# Side-chain changes in a minibinder against a Chloroflexota ester cyclase

A tryptophan, the bulkiest of side chains, marks the site studied here on an ester cyclase from a Chloroflexota bacterium. It lies in a region of β-strands that mixes nonpolar and charged residues. Every structure and binding effect described below was computed, and none was measured.

Target sequence: MTDTEANKALVRRFFDEVMNEGRLDLVDEIFAPEYVNRHAHPGQQPGPDGVRQLVTNVRRAFPDLVETVDDLVAEGDRVGLRLTLRGTHLGAFRGAEATGKRVEVMGMAIVRVEGDRIAEGWFFFDREAMWEQLGIDPPAR

Starting binder, a helical minibinder of 79 residues: MSRREEEELRRELIRVIRRMARSHSRSPRLFEAQLPRFSLSFLRALYRFWRVFIERSGSASPALRRDFERFRALARRRR

Structure prediction before any mutation:
């Protein structure tokens, strides 16, 4: 497997096994200790602990969550991707109580891989579409 | 495609991606710093991903639409 193919596989493992299956035990294998999410919510911890916190919170809000990697490209130590998040809003999320509504929200990301772990990420989700589909006003910034 | 044409296409592509990142990111500066490091091929892939994102959101600003049109025009001129 080439370095770029290995980097793509690492990214797919995160979504397939951690996000979609809840395998939090894999987070330390996939993310570097010094991992930084450049678009982290202000209260998110750095490193693997922050990833576990994020995944736990999102899966509680959307227990049937599926994030599908729609497109993937790799070059050097970078992986770019487009993804679609689908789920039913059955738990509290960003201060909004469960609405019971289904969501389908697109996202994009670029990650930097260092060694065999993700070290840095830039994640972009269509937050406007999320709040529109939930039928609630977005929270104050 | 000539070297000059490639550089022009890169500049416009980076400009479009930068605008998209600024409209959807709380911390776009660090992301923007990465863009000059990418090949034209990688930037084209990112543009395609972000274009689908923007088109499906329905929230593209007039300025962003003009950027898309400019880039599409430049891309059509290449061989």
């Amino acid at each position: 497997m080439t370095d770029t193919e290995a980097n793509k596989a690492l990214v797919r493992r995160f979504f397939d096994e951690v996000m979609n299956e809840g395998r939090l035990d894999l987070v330390d294998e996939i993310f570097a200790p010094e991992y930084v999410n450049r678009h982290a919510h202000p209260g998110q911890q750095p490193g693997p602990d922050g990833v576990r916190q994020l995944v736990t919170n999102v899966r509680r809000a959307f227990p049937d969550l599926v994030e599908t990697v729609d497109d993937l490209v790799a070059e050097g130590d970078r992986v770019g991707l487009r993804l679609t998040l689908r789920g039913t809003h059955l738990g509290a999320f960003r201060g909004a109580e469960a609405t019971g509504k289904r969501v389908e929200v697109m996202g994009m990301a670029i990650v930097r891989v260092e060694g065999d772990r993700i070290a840095e990420g830039w994640f972009f989700f269509d937050r406007e579409a999320m709040w529109e589909q939930l039928g609630i006003d977005p929270p104050a910034r | 495609m000539s070297r000059r044409e490639e550089e022009e296409l890169r500049r416009e592509l980076i400009r479009v991606i930068r605008r998209m990142a600024r409209s959807h990111s709380r911390s776009p500066r660090l992301f923007e710093a990465q863009l000059p490091r990418f090949s034209l091929s990688f930037l084209r892939a990112l543009y395609r991903f972000w274009r689908v994102f923007i088109e499906r959101s329905g929230s593209a600003s007039p300025a962003l639409r003009r950027d898309f049109e400019r880039f599409r025009a430049l891309a059509r001129r290449r061989r």

A script chose the changes to the binder, and each candidate was compared with its parent, the best design up to that point.

## F38N/F53Y

The binder's F38, in a loop, lay against target R78 and I110, while its F53, in the third helix, rested on target M106 and D126. Replacing both was predicted to be severely damaging, and the starting design remained the parent. The candidate had no reliable docked position. Both changes added polarity, but their effects could not be separated.

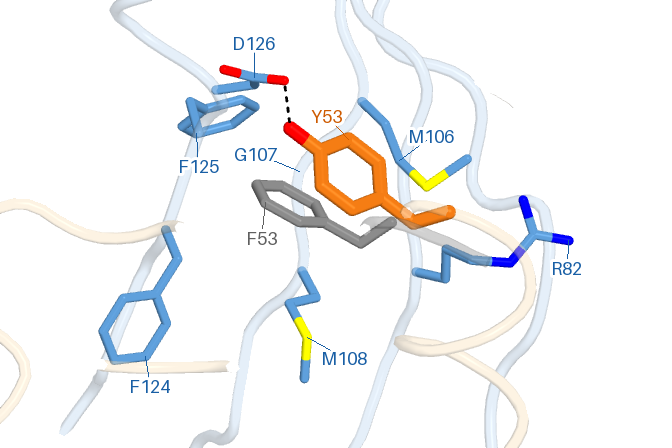
F53Y near target M106, M108 and D126, with the old side chain in gray, the new one in orange and target residues in blue. Dashes in these pictures mark polar contacts in a single prediction; the discussion ignores those that don't recur across predictions.

## R48M/V52I

In the binder's third helix, R48 formed a salt bridge with target D71, and V52 touched target R82 and M106. With methionine and isoleucine in their places, the modelled interface deteriorated sharply, and the pair was dropped. No trustworthy complex emerged. Losing the charge pair may have contributed, as may crowding by the larger isoleucine.

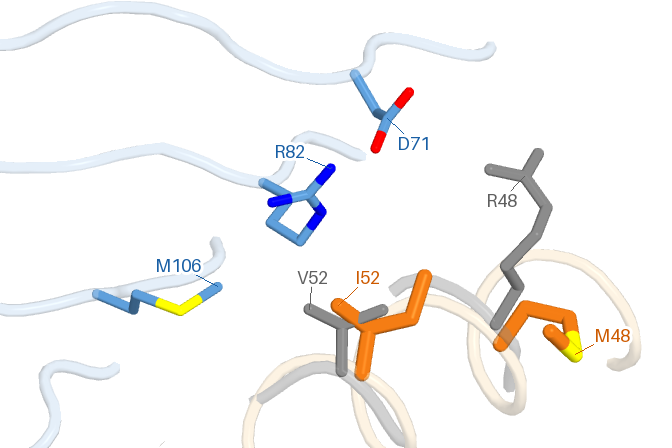
R48M and V52I beside target D71, R82 and M106.

## F38Y/F42P

This candidate added a hydroxyl to binder F38, the neighbour of target R78 and I110, and put proline in place of binder F42, which covered target V73, A74, E75 and R78. It came out far behind in the prediction and was discarded. Its placement on the target was uncertain. Proline removes the ring and can distort a helix, making it a plausible but unproven cause.

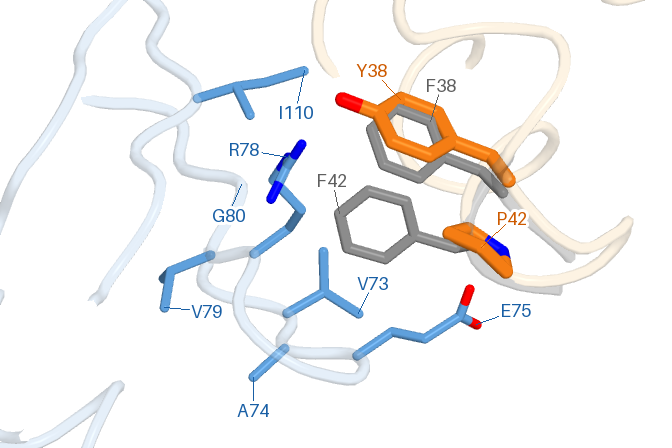
F38Y and F42P laid onto the earlier design's pose, with target V73, E75, R78 and I110.

## F49I

From the third helix, binder F49 spread across target D71, L72, V73, G80, L81 and R82. Predicted binding was much stronger with isoleucine there, and this candidate became the parent.

I49 kept to target D71, V73 and L81 and gained a backbone hydrogen bond with target R82. Next door, binder W50 now hydrogen-bonded to the backbone of target L81 and touched I110, a contact that binder L46 lost. Binder R56 also no longer sat close to the like-charged target R82. The smaller side chain probably let the helix settle more favorably against the strands.

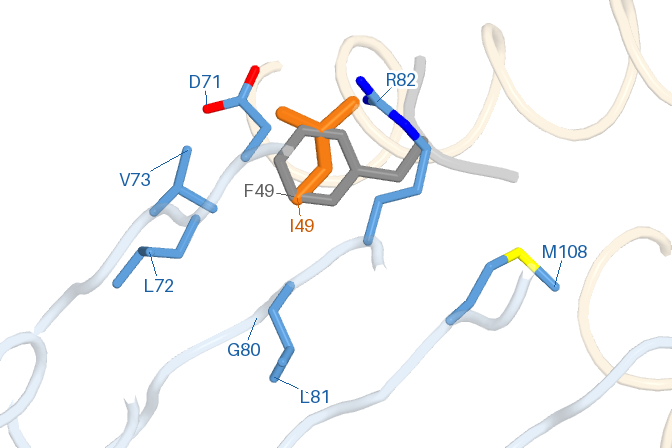
F49I against target D71, V73, L81 and R82.

## F31V/V52W

Binder F31, in the second helix, nestled against target I110, W122 and F124, and binder V52 touched target R82. Shrinking the first and enlarging the second made the modelled interaction far weaker, so the parent stayed. The complex could not be modelled with confidence. Valine may have left a hydrophobic gap, or tryptophan may have lacked room.

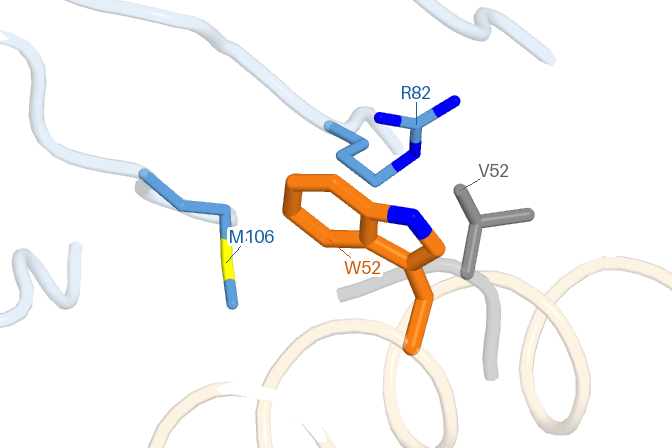
V52W beside target R82 and M106.

## H24F/F53Q

The binder's H24, in the first helix, touched target F124, and its F53 lay on target M106, M108 and D126. The exchange for phenylalanine and glutamine was predicted to be advantageous, and both were carried forward.

F24 spread over target M106, G107, M108, F124, F125 and D126. Q53 stayed against M106 and M108 while hydrogen-bonding to target R82 and the backbone of target L83 and G107. Binder I49 traded its hydrogen bond with R82 for packing. The new ring apparently covered nonpolar surface while the amide satisfied polar groups on the strands, though neither change could be credited alone.

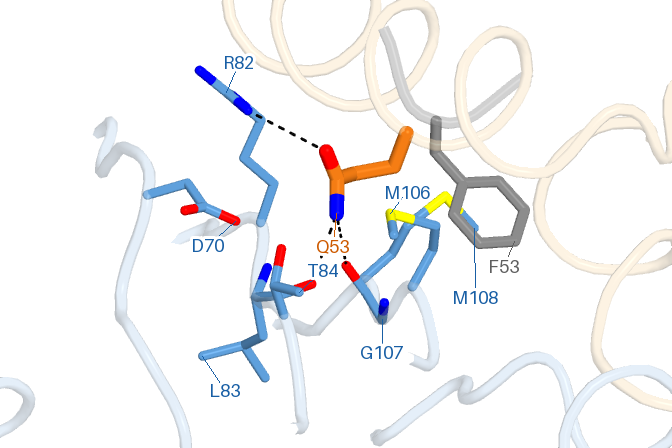
F53Q among target R82, L83, M106, G107 and M108.

## R37L

R37, in the binder's second helix, held its positive charge close to target R78. Leucine left predicted binding essentially unchanged and was not adopted. It only grazed R78, and the result suggested that the repulsion it removed had cost little.

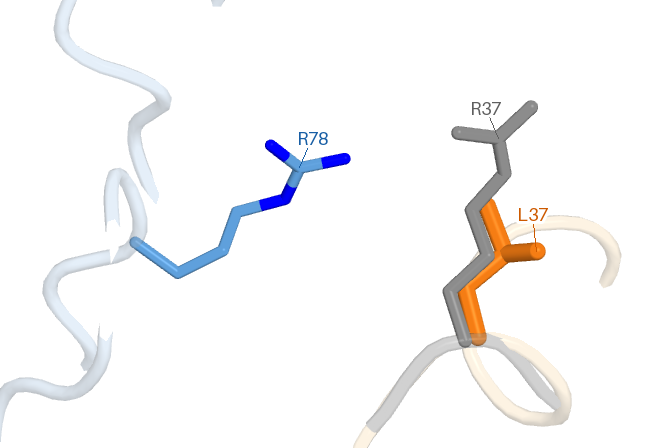
R37L next to target R78.

## P28V/L30S

Binder P28, in a loop, only brushed target F124, and binder L30, in the second helix, had little contact with target R38 and W122. With valine and serine, the modelled interface improved, giving a new parent.

V28 remained marginal, but S30 hydrogen-bonded to target W122, and binder S27 gained a backbone hydrogen bond with target H39. A small hydroxyl suits the indole NH of a tryptophan, although removing proline may also have helped the loop adjust.

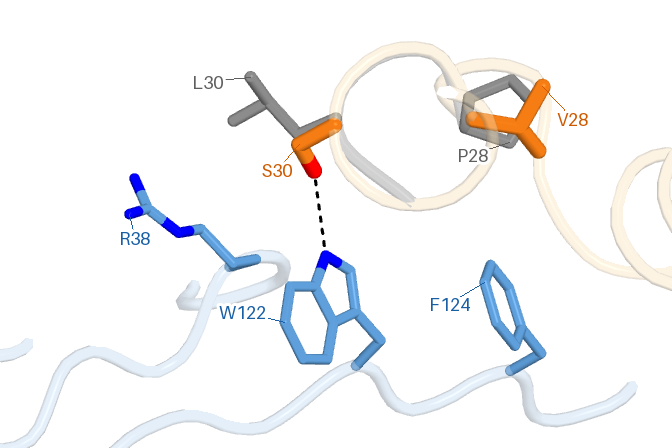
P28V and L30S near target R38, W122 and F124.

## R29E/S59R

Binder R29, in the second helix, had no lasting contact with the target, and binder S59, in a loop, scarcely reached target D126. Glutamate and arginine were predicted to be tolerated, without displacing the parent. E29 found no partner either, whereas R59 formed salt bridges with target D126, E128 and E132. Such pairs may yield little when water competes for the charges.

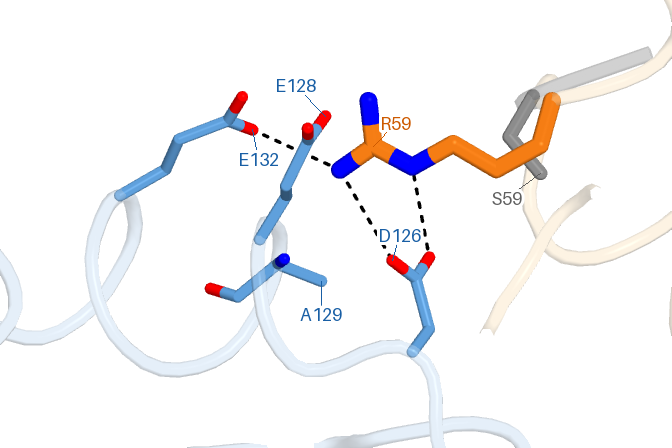
S59R near target D126, E128 and E132.

## F42Y

The ring of binder F42 covered target V73, A74, E75 and R78. Tyrosine came out level in the prediction, and phenylalanine was retained. Y42 preserved that packing and added hydrogen bonds to the backbone of target V73 and G80, which perhaps only repaid the cost of taking its hydroxyl out of water.

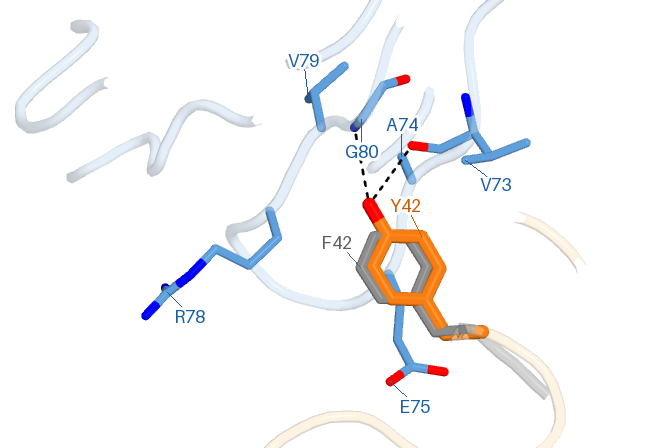
F42Y with target V73, A74, E75, R78 and G80.

## F38L/W50F

Binder F38 leaned on target R78 and I110, while binder W50 bonded to the backbone of target L81 and touched M108, A109 and F124. With both made smaller, the modelled interaction was about as strong as before, and the parent stood.

L38 hardly reached the target, and F50 kept only M108 and A109. New packing of binder Q34 on target I110, and of binder I49 on target G80, may have compensated.

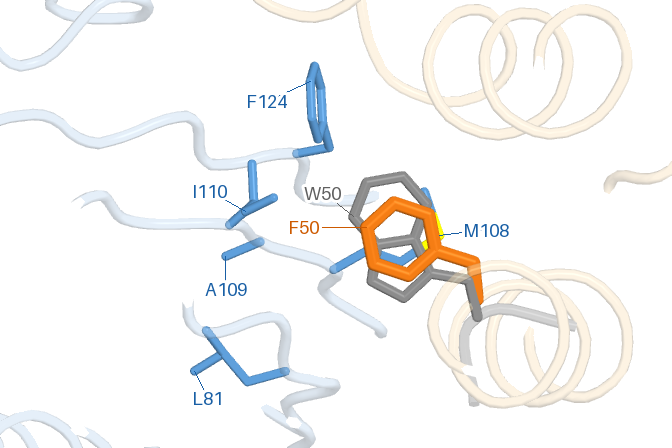
W50F near target L81, M108, A109 and F124.

## A21G/R29E

A21, in the binder's first helix, touched target F124, whereas binder R29 had no regular partner. Glycine and glutamate made no clear difference to predicted binding and were not kept. G21 largely lost its contact and E29 made none, while binder R26 took over from S27 in bonding to target H39. The alanine's methyl group seemed dispensable.

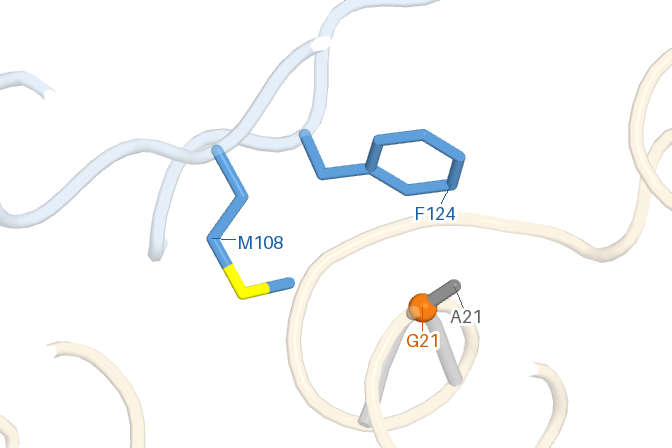
A21G beside target M108 and F124.

## Q53K

Binder Q53 hydrogen-bonded to target R82 and the backbone of L83 and G107, and lay against M106 and M108. Predicted binding was weaker with lysine, so glutamine stayed.

K53 kept M106 and formed a salt bridge with target D126, but the glutamine's hydrogen bonds vanished, and binder W50 lost contact with target A109 and F124. An amide both donates and accepts hydrogen bonds, whereas lysine only donates, which probably suited this spot beside an arginine less well.

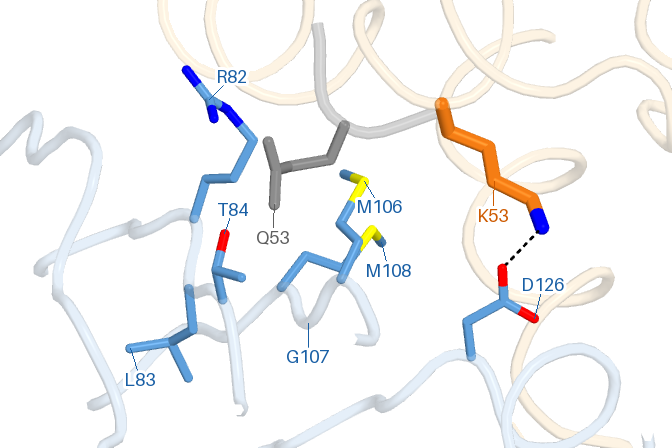
Q53K among target R82, L83, M106, G107 and D126.

## R29E/W50F

This candidate reversed the charge of the unpartnered binder R29 and replaced binder W50, which contacted target L81, M108, A109 and F124. The modelled interface neither improved nor deteriorated appreciably, and the parent was retained. E29 stayed free and F50 touched only M108, suggesting that the tryptophan's hydrogen bond was not essential.

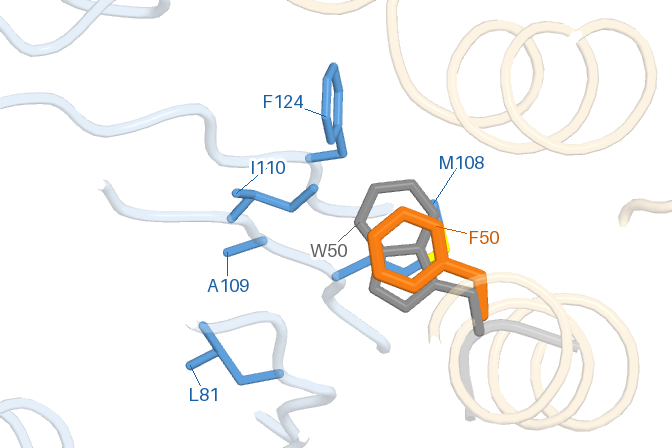
W50F with target L81, M108 and F124.

## F24H/S30L

Two starting residues were restored, replacing binder F24, which covered target M106, M108 and F124 through D126, and binder S30, which bonded to target W122. The candidate came out behind in the prediction and was set aside.

H24 lost both methionines, and L30 leaned on target R38 with no bond to W122. Either loss could have explained the decline, since the two occurred together.

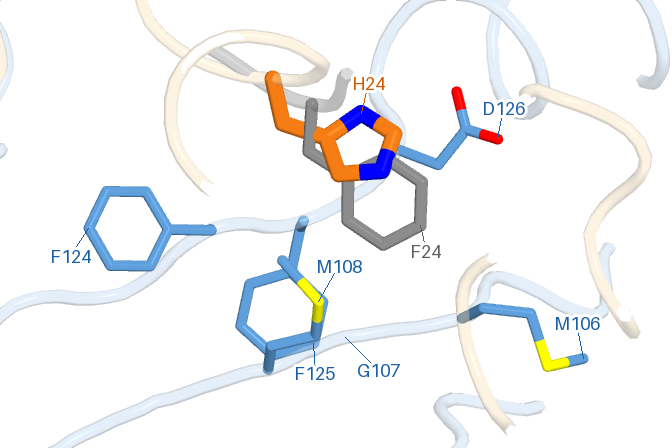
F24H near target M106, M108, F124 and D126.

## W50F/S59R

Binder W50, in contact with target L81, M108, A109 and F124, was changed along with binder S59, at the fringe of target D126. The pair was predicted to be neutral and was not carried forward. F50 held only M108, and R59 again paired with target D126, E128 and E132. As each change had been tolerated in other combinations, small effects seemed likelier than large ones cancelling.

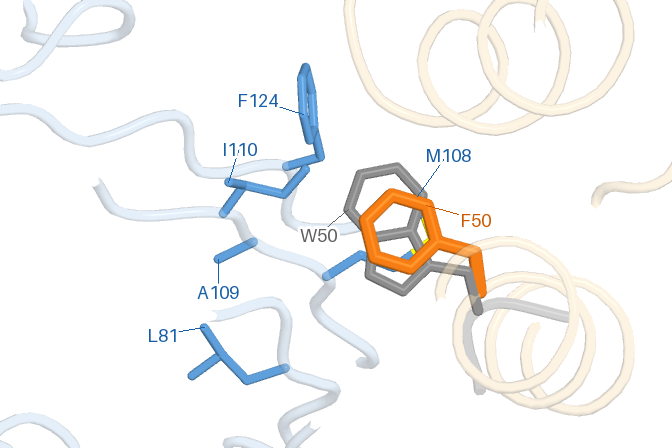
W50F beside target M108, A109 and I110.

## Q34E

In the second helix, binder Q34 hydrogen-bonded to target R78 and rested on W122. With glutamate, the modelled interaction held steady, and the parent was unchanged. E34 stayed on W122 and formed a salt bridge with R78, apparently worth no more than the neutral bond.

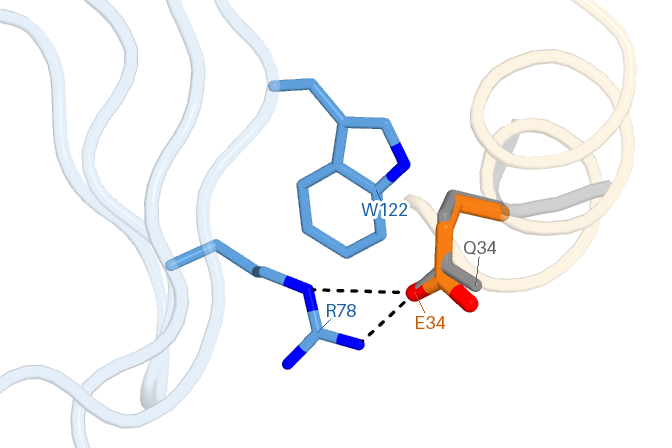
Q34E with target R78 and W122.

## The final design and what the target favors

The best design carried H24F, P28V, L30S, F49I and F53Q. It came out far ahead of the start in the prediction, with a confidently modelled interface.

Final binder: MSRREEEELRRELIRVIRRMARSFSRSVRSFEAQLPRFSLSFLRALYRIWRVQIERSGSASPALRRDFERFRALARRRR

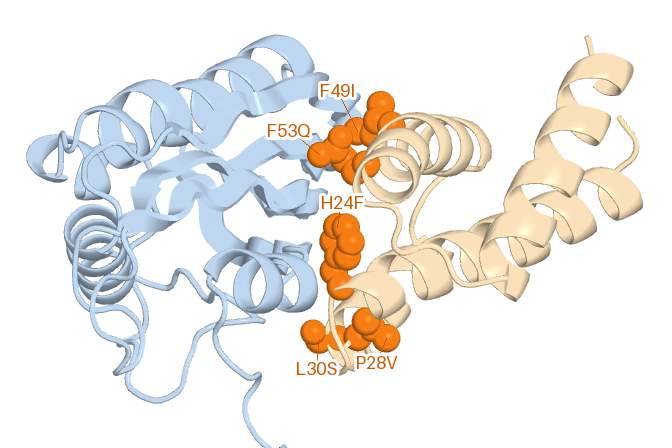
The final complex, with the target in pale blue, the binder in pale orange and side chains that differ from the start as orange spheres.

The predictions favored a third helix fitted closely to the target's strands. At binder position 49, over target V73 and L81, compact isoleucine did much better than phenylalanine. At position 53, glutamine, bonding to target R82 and the strand backbone, was preferable to lysine. The favored design also placed phenylalanine at binder position 24, over target M106, M108 and F124, and serine at position 30, beside target W122, although neither was tested alone.

Binder F31, F42, R48 and V52 completed the core of the modelled interface. Position 42 accepted either phenylalanine or tyrosine, and position 50 either tryptophan or phenylalanine. The predictions argued for caution over valine at 31, asparagine or tyrosine at 38, proline at 42, methionine at 48, larger residues at 52 and tyrosine at 53, though each appeared only in a damaging pair. Added salt bridges from positions 34 and 59 brought no predicted gain, so the models favored close packing and well-placed neutral hydrogen bonds over extra charge.